Designing a minibinder for a Nitrosotalea Roadblock/LAMTOR2 protein

The target is a Roadblock/LAMTOR2 domain-containing protein from Nitrosotalea, and the sequence may cover just one domain of it.

Target sequence: MSSTEVANYAKKVLALDPKIRFAGKIVNGELVSTARKDGVIPLLDKDLAALAHHQVSVKAMMDKMFTDKLGNTDWIVESKGKVKLLTIFQKDGILILSTEPTSDHHAIIEKIKTL

Starting binder, 94 residues: MTIEEAAEKLKKSDEMTLDELADVFFEYVDQLEEEYPEYKNDFKILKKYVRALMKYAKDRKGSEKYKEIYKQVHENVQTAMLIAILFEKWAANQ

Here is the predicted structure of the unmutated complex.
């Protein structure tokens, strides 16, 4: 994927479903593409958001210990009351989504496969 | 340091300052990067997390909430140290 395609990827993901609040792509521990729905105020300031994104990368590191027994993690869904967080593992990195708590995460995950 | 030495330092880490704990963590994980080159990127990811934690605390030194922030960051660096130990135990058996 070219650098232009990477830069636009989060915007394409954001457009897949009206309940997606934020999309971010992490490659090698770095957030390389982001998009936020117009009018959505971030719930985390930039420093806390960065820590949350680093924690996702650490989780991916830890998951390697279980792959031989359980297989690879495909995705994680966290229901947090104010938002639903989706972590989707891809060949070239990690896609993180913040969605409305009422989102249909299975439908969103299937739409992402079409990109 | 050995896994046993790292675990012993972690056991006593409540008595360490945040800076002392971070120094122990980076010394240990820098060593792991050399010992396990196949997992070098994993250890770099863990180091990036601890650097972000240290920066978060440093930027808020002197704030009203600093005591709470310091404790939270200290506990998270302890957790990162535990993760490194557990990951090495797993890696040594691969």
């Amino acid at each position: 994927m070219s650098s232009t395609e990477v830069a636009n990827y989060a915007k394409k993901v954001l457009a897949l479903d009206p309940k997606i609040r934020f999309a971010g792509k992490i490659v090698n521990g770095e957030l390389v593409s982001t998009a936020r729905k117009d009018g959505v105020i971030p719930l985390l300031d930039k420093d806390l958001a960065a820590l949350a994104h680093h924690q996702v990368s650490v989780k991916a590191m830890m998951d390697k210990m279980f792959t031989d027994k359980l297989g690879n993690t495909d995705w994680i869904v966290e229901s947090k009351g104010k938002v639903k967080l989706l972590t989707i593992f891809q060949k070239d990195g990690i896609l993180i989504l913040s969605t409305e708590p009422t989102s249909d995460h299975h439908a969103i995950i299937e739409k992402i496969k079409t990109l | 340091m050995t896994i046993e030495e790292a675990a012993e330092k972690l056991k006593k880490s409540d008595e360490m300052t945040l800076d002392e704990l971070a120094d122990v963590f980076f010394e240990y994980v820098d060593q792991l990067e050399e010992e396990y080159p196949e997992y070098k990127n994993d250890f770099k990811i863990l180091k990036k997390y601890v650097r972000a934690l240290m920066k978060y605390a440093k930027d808020r030194k002197g704030s009203e909430k600093y005591k709470e922030i310091y404790k939270q960051v200290h506990e998270n660096v302890q957790t990162a140290m535990l993760i490194a130990i557990l990951f090495e135990k797993w890696a040594a058996n691969q």

The site is largely helical. Along the target run Asp47, Leu48, Ala50, Leu51, His54, Gln55, Ser57, Val58, Met61, Met62, Lys64, Met65 and Asp68, bordered by strand residue Glu30 and loop residues Asn28, Gly29 and Asp45. The binder faces this surface with helices 3 and 4.

All structures and binding effects here are computed, and none is measured. Each design is made from the best binder so far, called the parent, and compared with it.

Design 1. With p.Leu46Gln + p.Tyr49Ser + p.Ile83Leu, predicted binding deteriorates sharply relative to the parent. No reliable placement of the binder emerges, so only the old contacts can guide us. Binder Leu46 rests on target Val58 and Met61, and binder Ile83 on target Met62. Binder Tyr49 lies against target His54, Gln55 and Val58 and hydrogen-bonds to Gln55. Polar glutamine and tiny serine probably cover this mostly nonpolar patch poorly, though the edits cannot be judged separately.

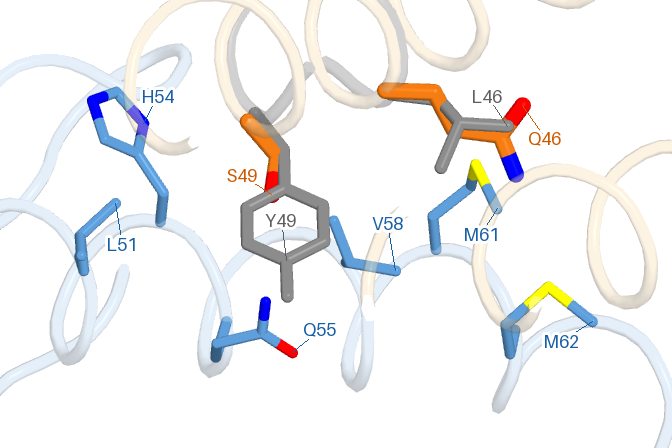
Binder edits p.Tyr49Ser and p.Leu46Gln beside target Leu51, His54, Gln55, Val58, Met61 and Met62, with old side chains gray, new ones orange and target residues blue. In every panel, a dashed line is a polar contact in that particular model; the description keeps to bonds found in a majority of the models.

Design 2. The p.Asn41Leu variant's affinity is estimated to be close to the parent's. Asn41, on binder helix 3, has no lasting contact with the target, whereas leucine reaches target Asn28. Meanwhile binder Lys48 loses its hydrogen bond to the backbone of that same residue. Gain and loss may cancel, and the parent stays.

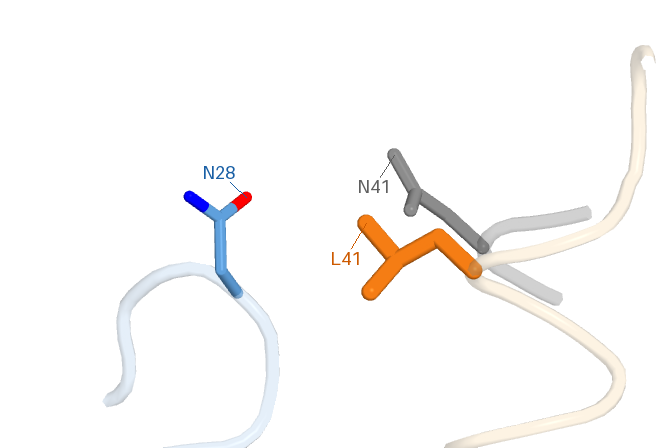
Binder edit p.Asn41Leu beside target Asn28.

Design 3. The predicted affinity of p.Glu34Lys + p.Asn41Leu, set against the parent, comes out even. Binder Leu41 again meets target Asn28, and binder Lys48 again loses its hydrogen bond there. Position 34, on binder helix 2, makes no regular target contact with either charge, so the reversal appears to add nothing. Neither edit is kept.

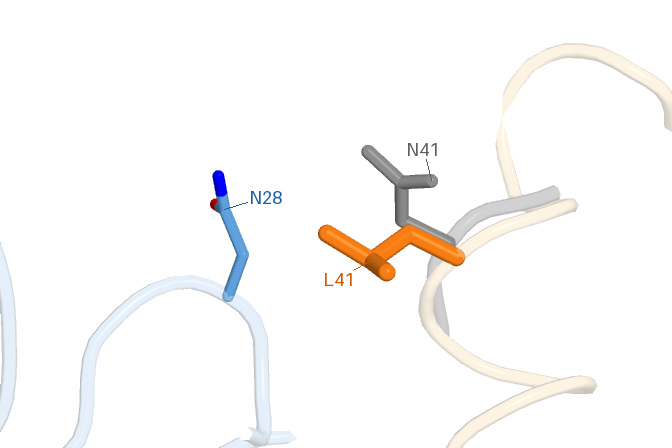
Binder edit p.Asn41Leu with target Asn28.

Design 4. With p.Glu75Ala, predicted binding is essentially unchanged. Position 75 belongs to binder helix 4, but neither glutamate nor alanine engages the target, which probably explains the indifference. The parent is retained.

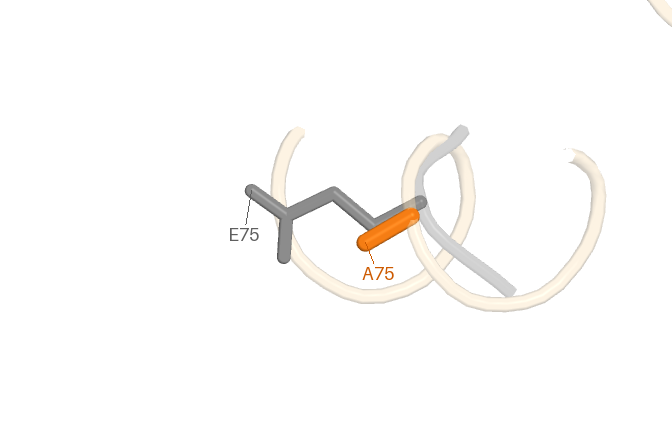
Binder edit p.Glu75Ala, with no target residue near enough to be drawn.

Design 5. The affinity of p.Ile83Trp + p.Leu86Phe is estimated to be far lower than the parent's. On binder helix 4, Trp83 keeps the isoleucine's contact with target Met62 and also reaches target Val58. Binder Phe86, like the leucine before it, only grazes target Met65. These contacts do not explain the drop. Two larger rings may crowd the interface or the binder's own core.

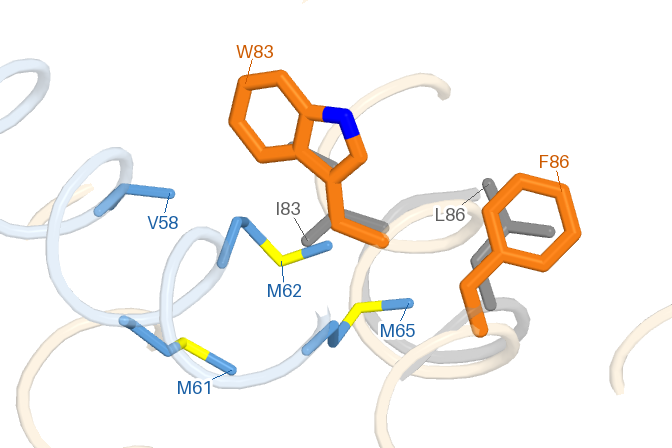
Binder edits p.Ile83Trp and p.Leu86Phe beside target Val58, Met61, Met62 and Met65.

Design 6. The modelled affinity of p.Phe43Arg + p.Tyr49Phe comes out far behind the parent's. Binder Phe43 lies against target Met61, a contact that charged arginine fails to keep. Binder Phe49 still covers target His54, Gln55 and Val58, but lacks the hydroxyl group for the hydrogen bond to Gln55. Either loss, or both, could be responsible.

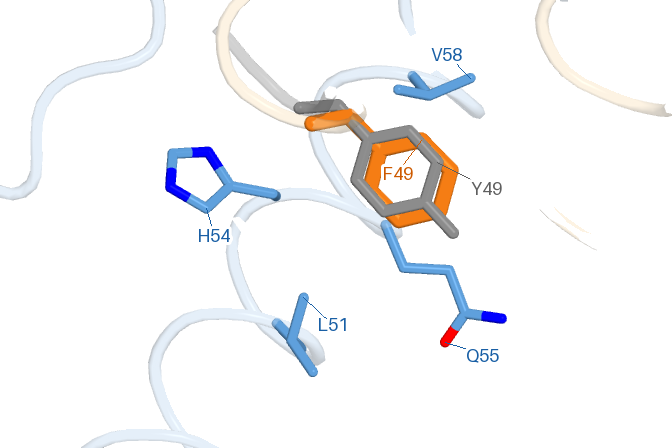
Binder edit p.Tyr49Phe beside target Leu51, His54, Gln55 and Val58.

Design 7. With p.Pro37Glu + p.Ala52Leu, predicted binding improves. Binder Ala52 only brushes target Leu51 and His54, while the longer leucine settles against both. Nearby, binder Ile45 gains contact with target Gly29 and a backbone hydrogen bond with target His54, and binder Lys48 also meets His54. In exchange, binder Leu46 leaves target Val58, and Lys48 loses its bond to target Asn28. Filling the space at position 52 is a plausible cause. However, replacing the proline at 37 could alter that binder loop even without touching the target. Both edits pass into the new parent.

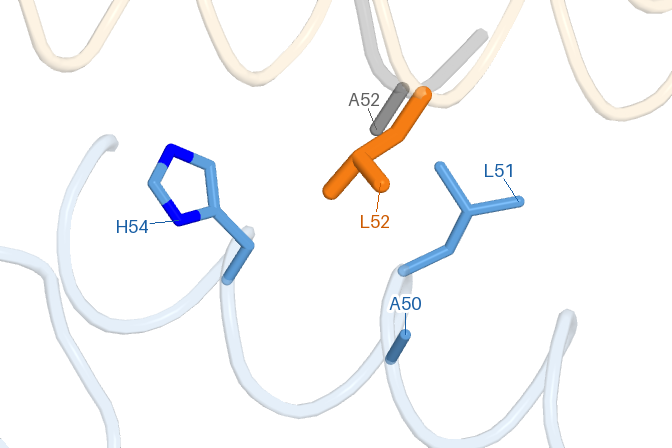
Binder edit p.Ala52Leu beside target Ala50, Leu51 and His54.

Design 8. The p.Ile45Trp variant's affinity is estimated to be much lower than the parent's. Binder Ile45 nestles against target Gly29, Ser57 and Val58, where a loop meets the helical face. With tryptophan, the model finds no convincing arrangement of the complex. This edit stands alone, and the likely reason for its effect is that the large ring does not fit.

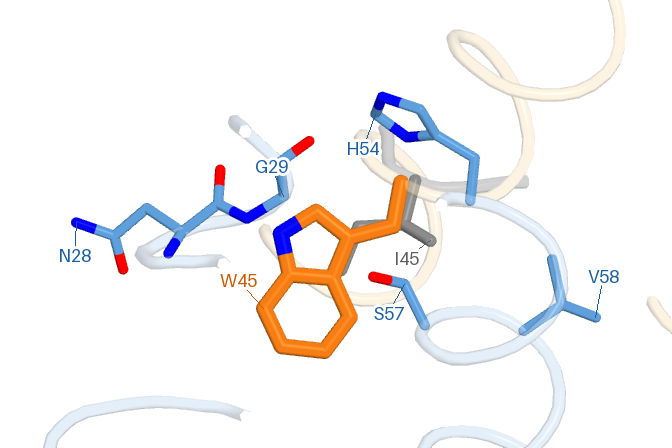
Binder edit p.Ile45Trp beside target Asn28, Gly29, His54, Ser57 and Val58.

Design 9. The predicted affinity of p.Phe87Tyr comes out level with the parent's. Either ring on binder helix 4 lies against target Met61 and Met65, so the added hydroxyl seems tolerated. A salt bridge appears elsewhere, between binder Lys55 and target Asp47, without evident benefit. The binder keeps Phe87.

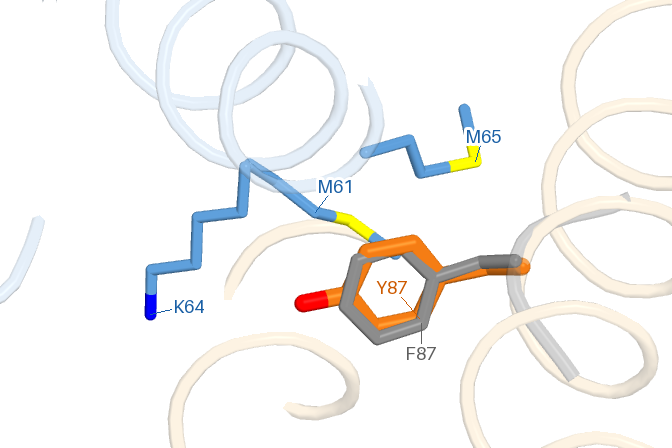
Binder edit p.Phe87Tyr beside target Met61, Lys64 and Met65.

Design 10. With p.Asn41Leu, predicted binding improves over the present parent. As in designs 2 and 3, the leucine adds contact with target Asn28. This parent, however, already lacks the hydrogen bond from binder Lys48 to Asn28, so the contact may now come at no cost. The value of an edit can depend on its background. Leu41 joins the parent.

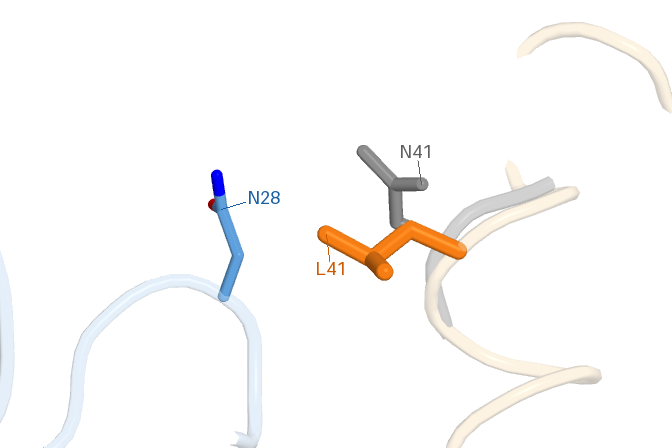
Binder edit p.Asn41Leu next to target Asn28.

Design 11. The affinity of p.Ile45Leu + p.Leu53Val is estimated to fall far below the parent's. Binder Leu45 retains contact with target Gly29 and the backbone bond with target His54, but loses the isoleucine's hold on target Ser57 and Val58. Binder Val53 still touches target Leu51. Binder Leu46 regains target Val58, while binder Tyr49 loses both target Leu51 and its hydrogen bond to target Gln55. Both edits preserve nonpolar character, which suggests that shape matters at one or both positions.

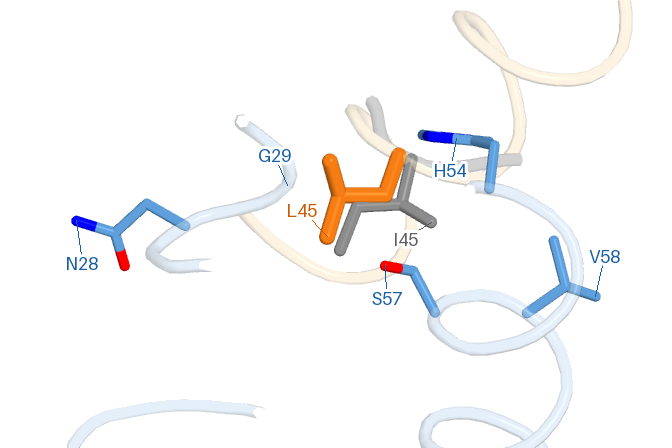
Binder edit p.Ile45Leu beside target Asn28, Gly29, His54, Ser57 and Val58.

Design 12. The computed affinity of p.Leu46Asn + p.Leu53Met + p.Asp59Val comes out far behind the parent's. Binder Asn46 still meets target Met61, but offers it a polar amide, and binder Met53 stays on target Leu51. Valine at 59 removes a negative charge near target Asp47 and scarcely contacts it. Binder Lys48 gains a hydrogen bond to the backbone of target Gly29, but binder Tyr49 loses its bond to target Gln55, and binder Tyr56 and Arg60 no longer press against Asp47. As in design 1, a polar residue at 46 is a suspect, though never tested alone.

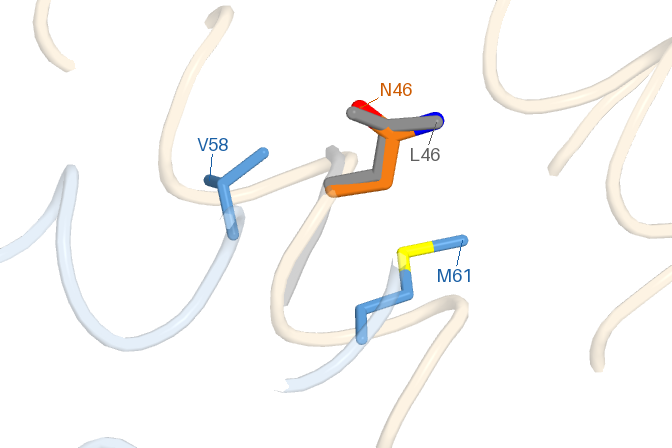
Binder edit p.Leu46Asn beside target Val58 and Met61.

Design 13. With p.Val24Ile + p.Lys40Ala + p.Asp59Asn, predicted binding improves. Binder Asp59 holds its negative charge close to target Asp47. Asparagine, similar in size but neutral, replaces that repulsion with a hydrogen bond, which the valine side chain of design 12 cannot offer. Binder Tyr56 and Arg60 again lose their packing against Asp47, so that loss is compatible with a gain overall. Binder positions 24 and 40 have no steady target contact before or after. Asn59 is thus the likeliest contributor, but it is not isolated, and all three edits go forward.

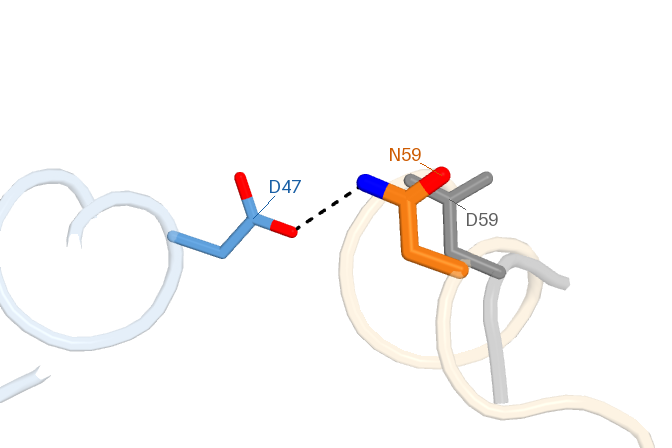
Binder edit p.Asp59Asn beside target Asp47.

Design 14. The affinity of p.Asp42Ala + p.Ile45Val + p.Leu52Phe is estimated to be far lower than the parent's. The complex cannot be modelled with confidence. In the parent, binder Asp42 touches target Met61 and forms a salt bridge with target Lys64, which alanine cannot do. Valine shortens the closely fitted binder Ile45, and phenylalanine adds bulk where binder Leu52 meets target Ala50, Leu51 and His54. Any of these could contribute.

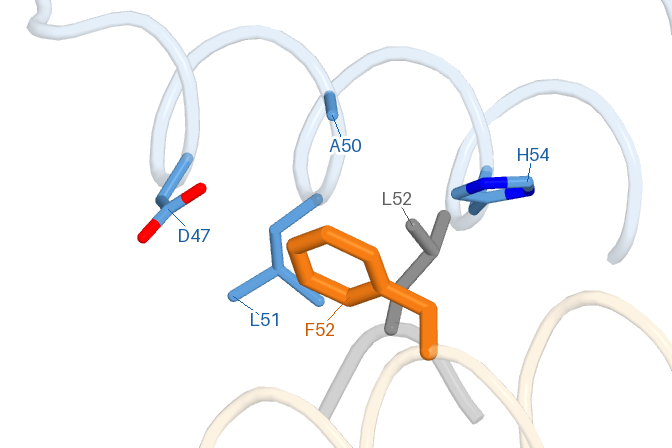
Binder edit p.Leu52Phe beside target Asp47, Ala50, Leu51 and His54.

Design 15. The predicted affinity of p.Trp90Leu comes out far behind the parent's. Trp90, on binder helix 4, spreads its ring over target Lys64 and Met65. Leucine holds on to neither, and binder Phe43 loses target Met61 as well. The broad ring appears to secure this end of the interface in a way that a smaller nonpolar side chain cannot.

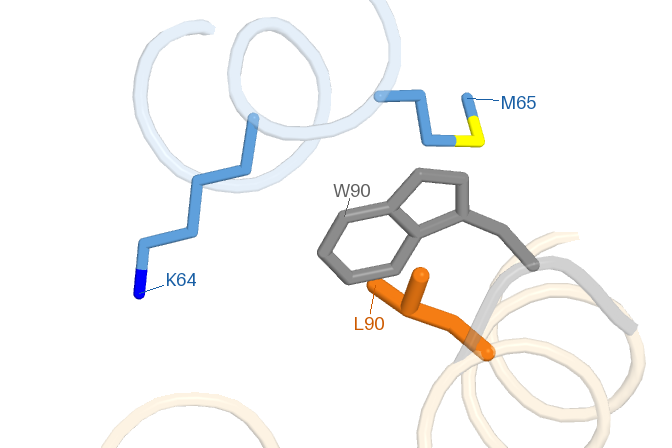
Binder edit p.Trp90Leu beside target Lys64 and Met65.

Design 16. With p.Leu52Arg + p.Arg60Lys, predicted binding deteriorates markedly. Binder Arg52 still lies against target Ala50, Leu51 and His54, but brings a charge to a largely nonpolar spot. Binder Arg60 forms salt bridges with target Asp45 and Asp47, whereas lysine keeps only the one to Asp45. Binder Leu46 regains target Val58 and binder Tyr49 adds a backbone hydrogen bond with target His54, evidently without compensating. The misplaced charge, the lost bridge or both may explain the result.

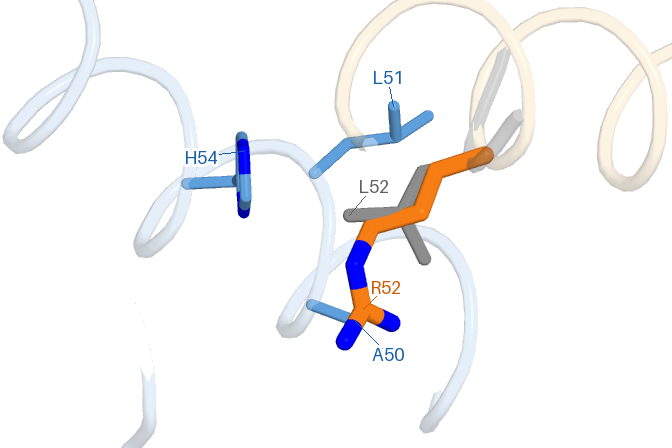
Binder edit p.Leu52Arg beside target Ala50, Leu51 and His54.

The best binder overall is design 13, which carries p.Val24Ile + p.Pro37Glu + p.Lys40Ala + p.Asn41Leu + p.Ala52Leu + p.Asp59Asn. It is predicted to bind far better than the starting design, and its interface is modelled with confidence.

Final sequence: MTIEEAAEKLKKSDEMTLDELADIFFEYVDQLEEEYEEYALDFKILKKYVRLLMKYAKNRKGSEKYKEIYKQVHENVQTAMLIAILFEKWAANQ

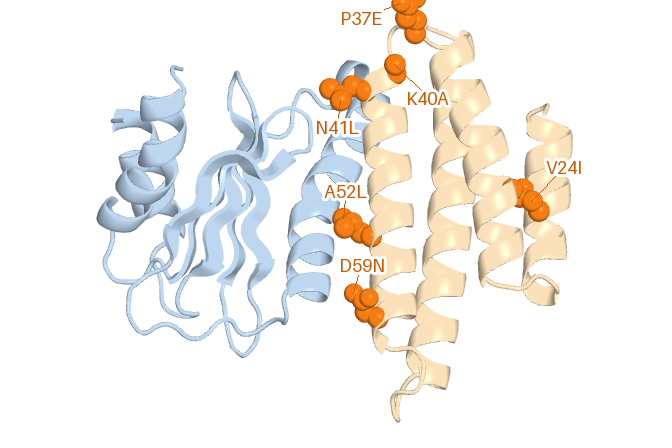
The whole final complex, with the target pale blue, the binder pale orange and side chains that differ from the start as orange spheres.

What does this target want from a binder? The predictions favor closely fitted nonpolar side chains along binder helix 3. Ile45 sits by target Gly29, Ser57 and Val58, Leu52 and Leu53 by target Leu51, and Phe43 and Leu46 by target Met61. Binder Tyr49 supplies both a ring and a hydrogen bond to target Gln55, while binder Leu41 extends the interface to target Asn28. On helix 4, the favored residues are Ile83 against target Met62, phenylalanine or tyrosine at 87 against target Met61 and Met65, and Trp90 over target Lys64 and Met65.

Around these, the favored design complements the target's charges. Binder Asp42 pairs with target Lys64, binder Lys48 with target Glu30, and binder Arg60 with target Asp45 and Asp47, while neutral binder Asn59 hydrogen-bonds to Asp47.

The clearest things to avoid, each tested alone, are tryptophan at binder position 45 and leucine at 90. Combined edits also suggest, less certainly, avoiding polar or charged residues at 43, 46 and 52, loss of the tyrosine at 49, extra bulk at 83 and 86, and a negative charge at 59.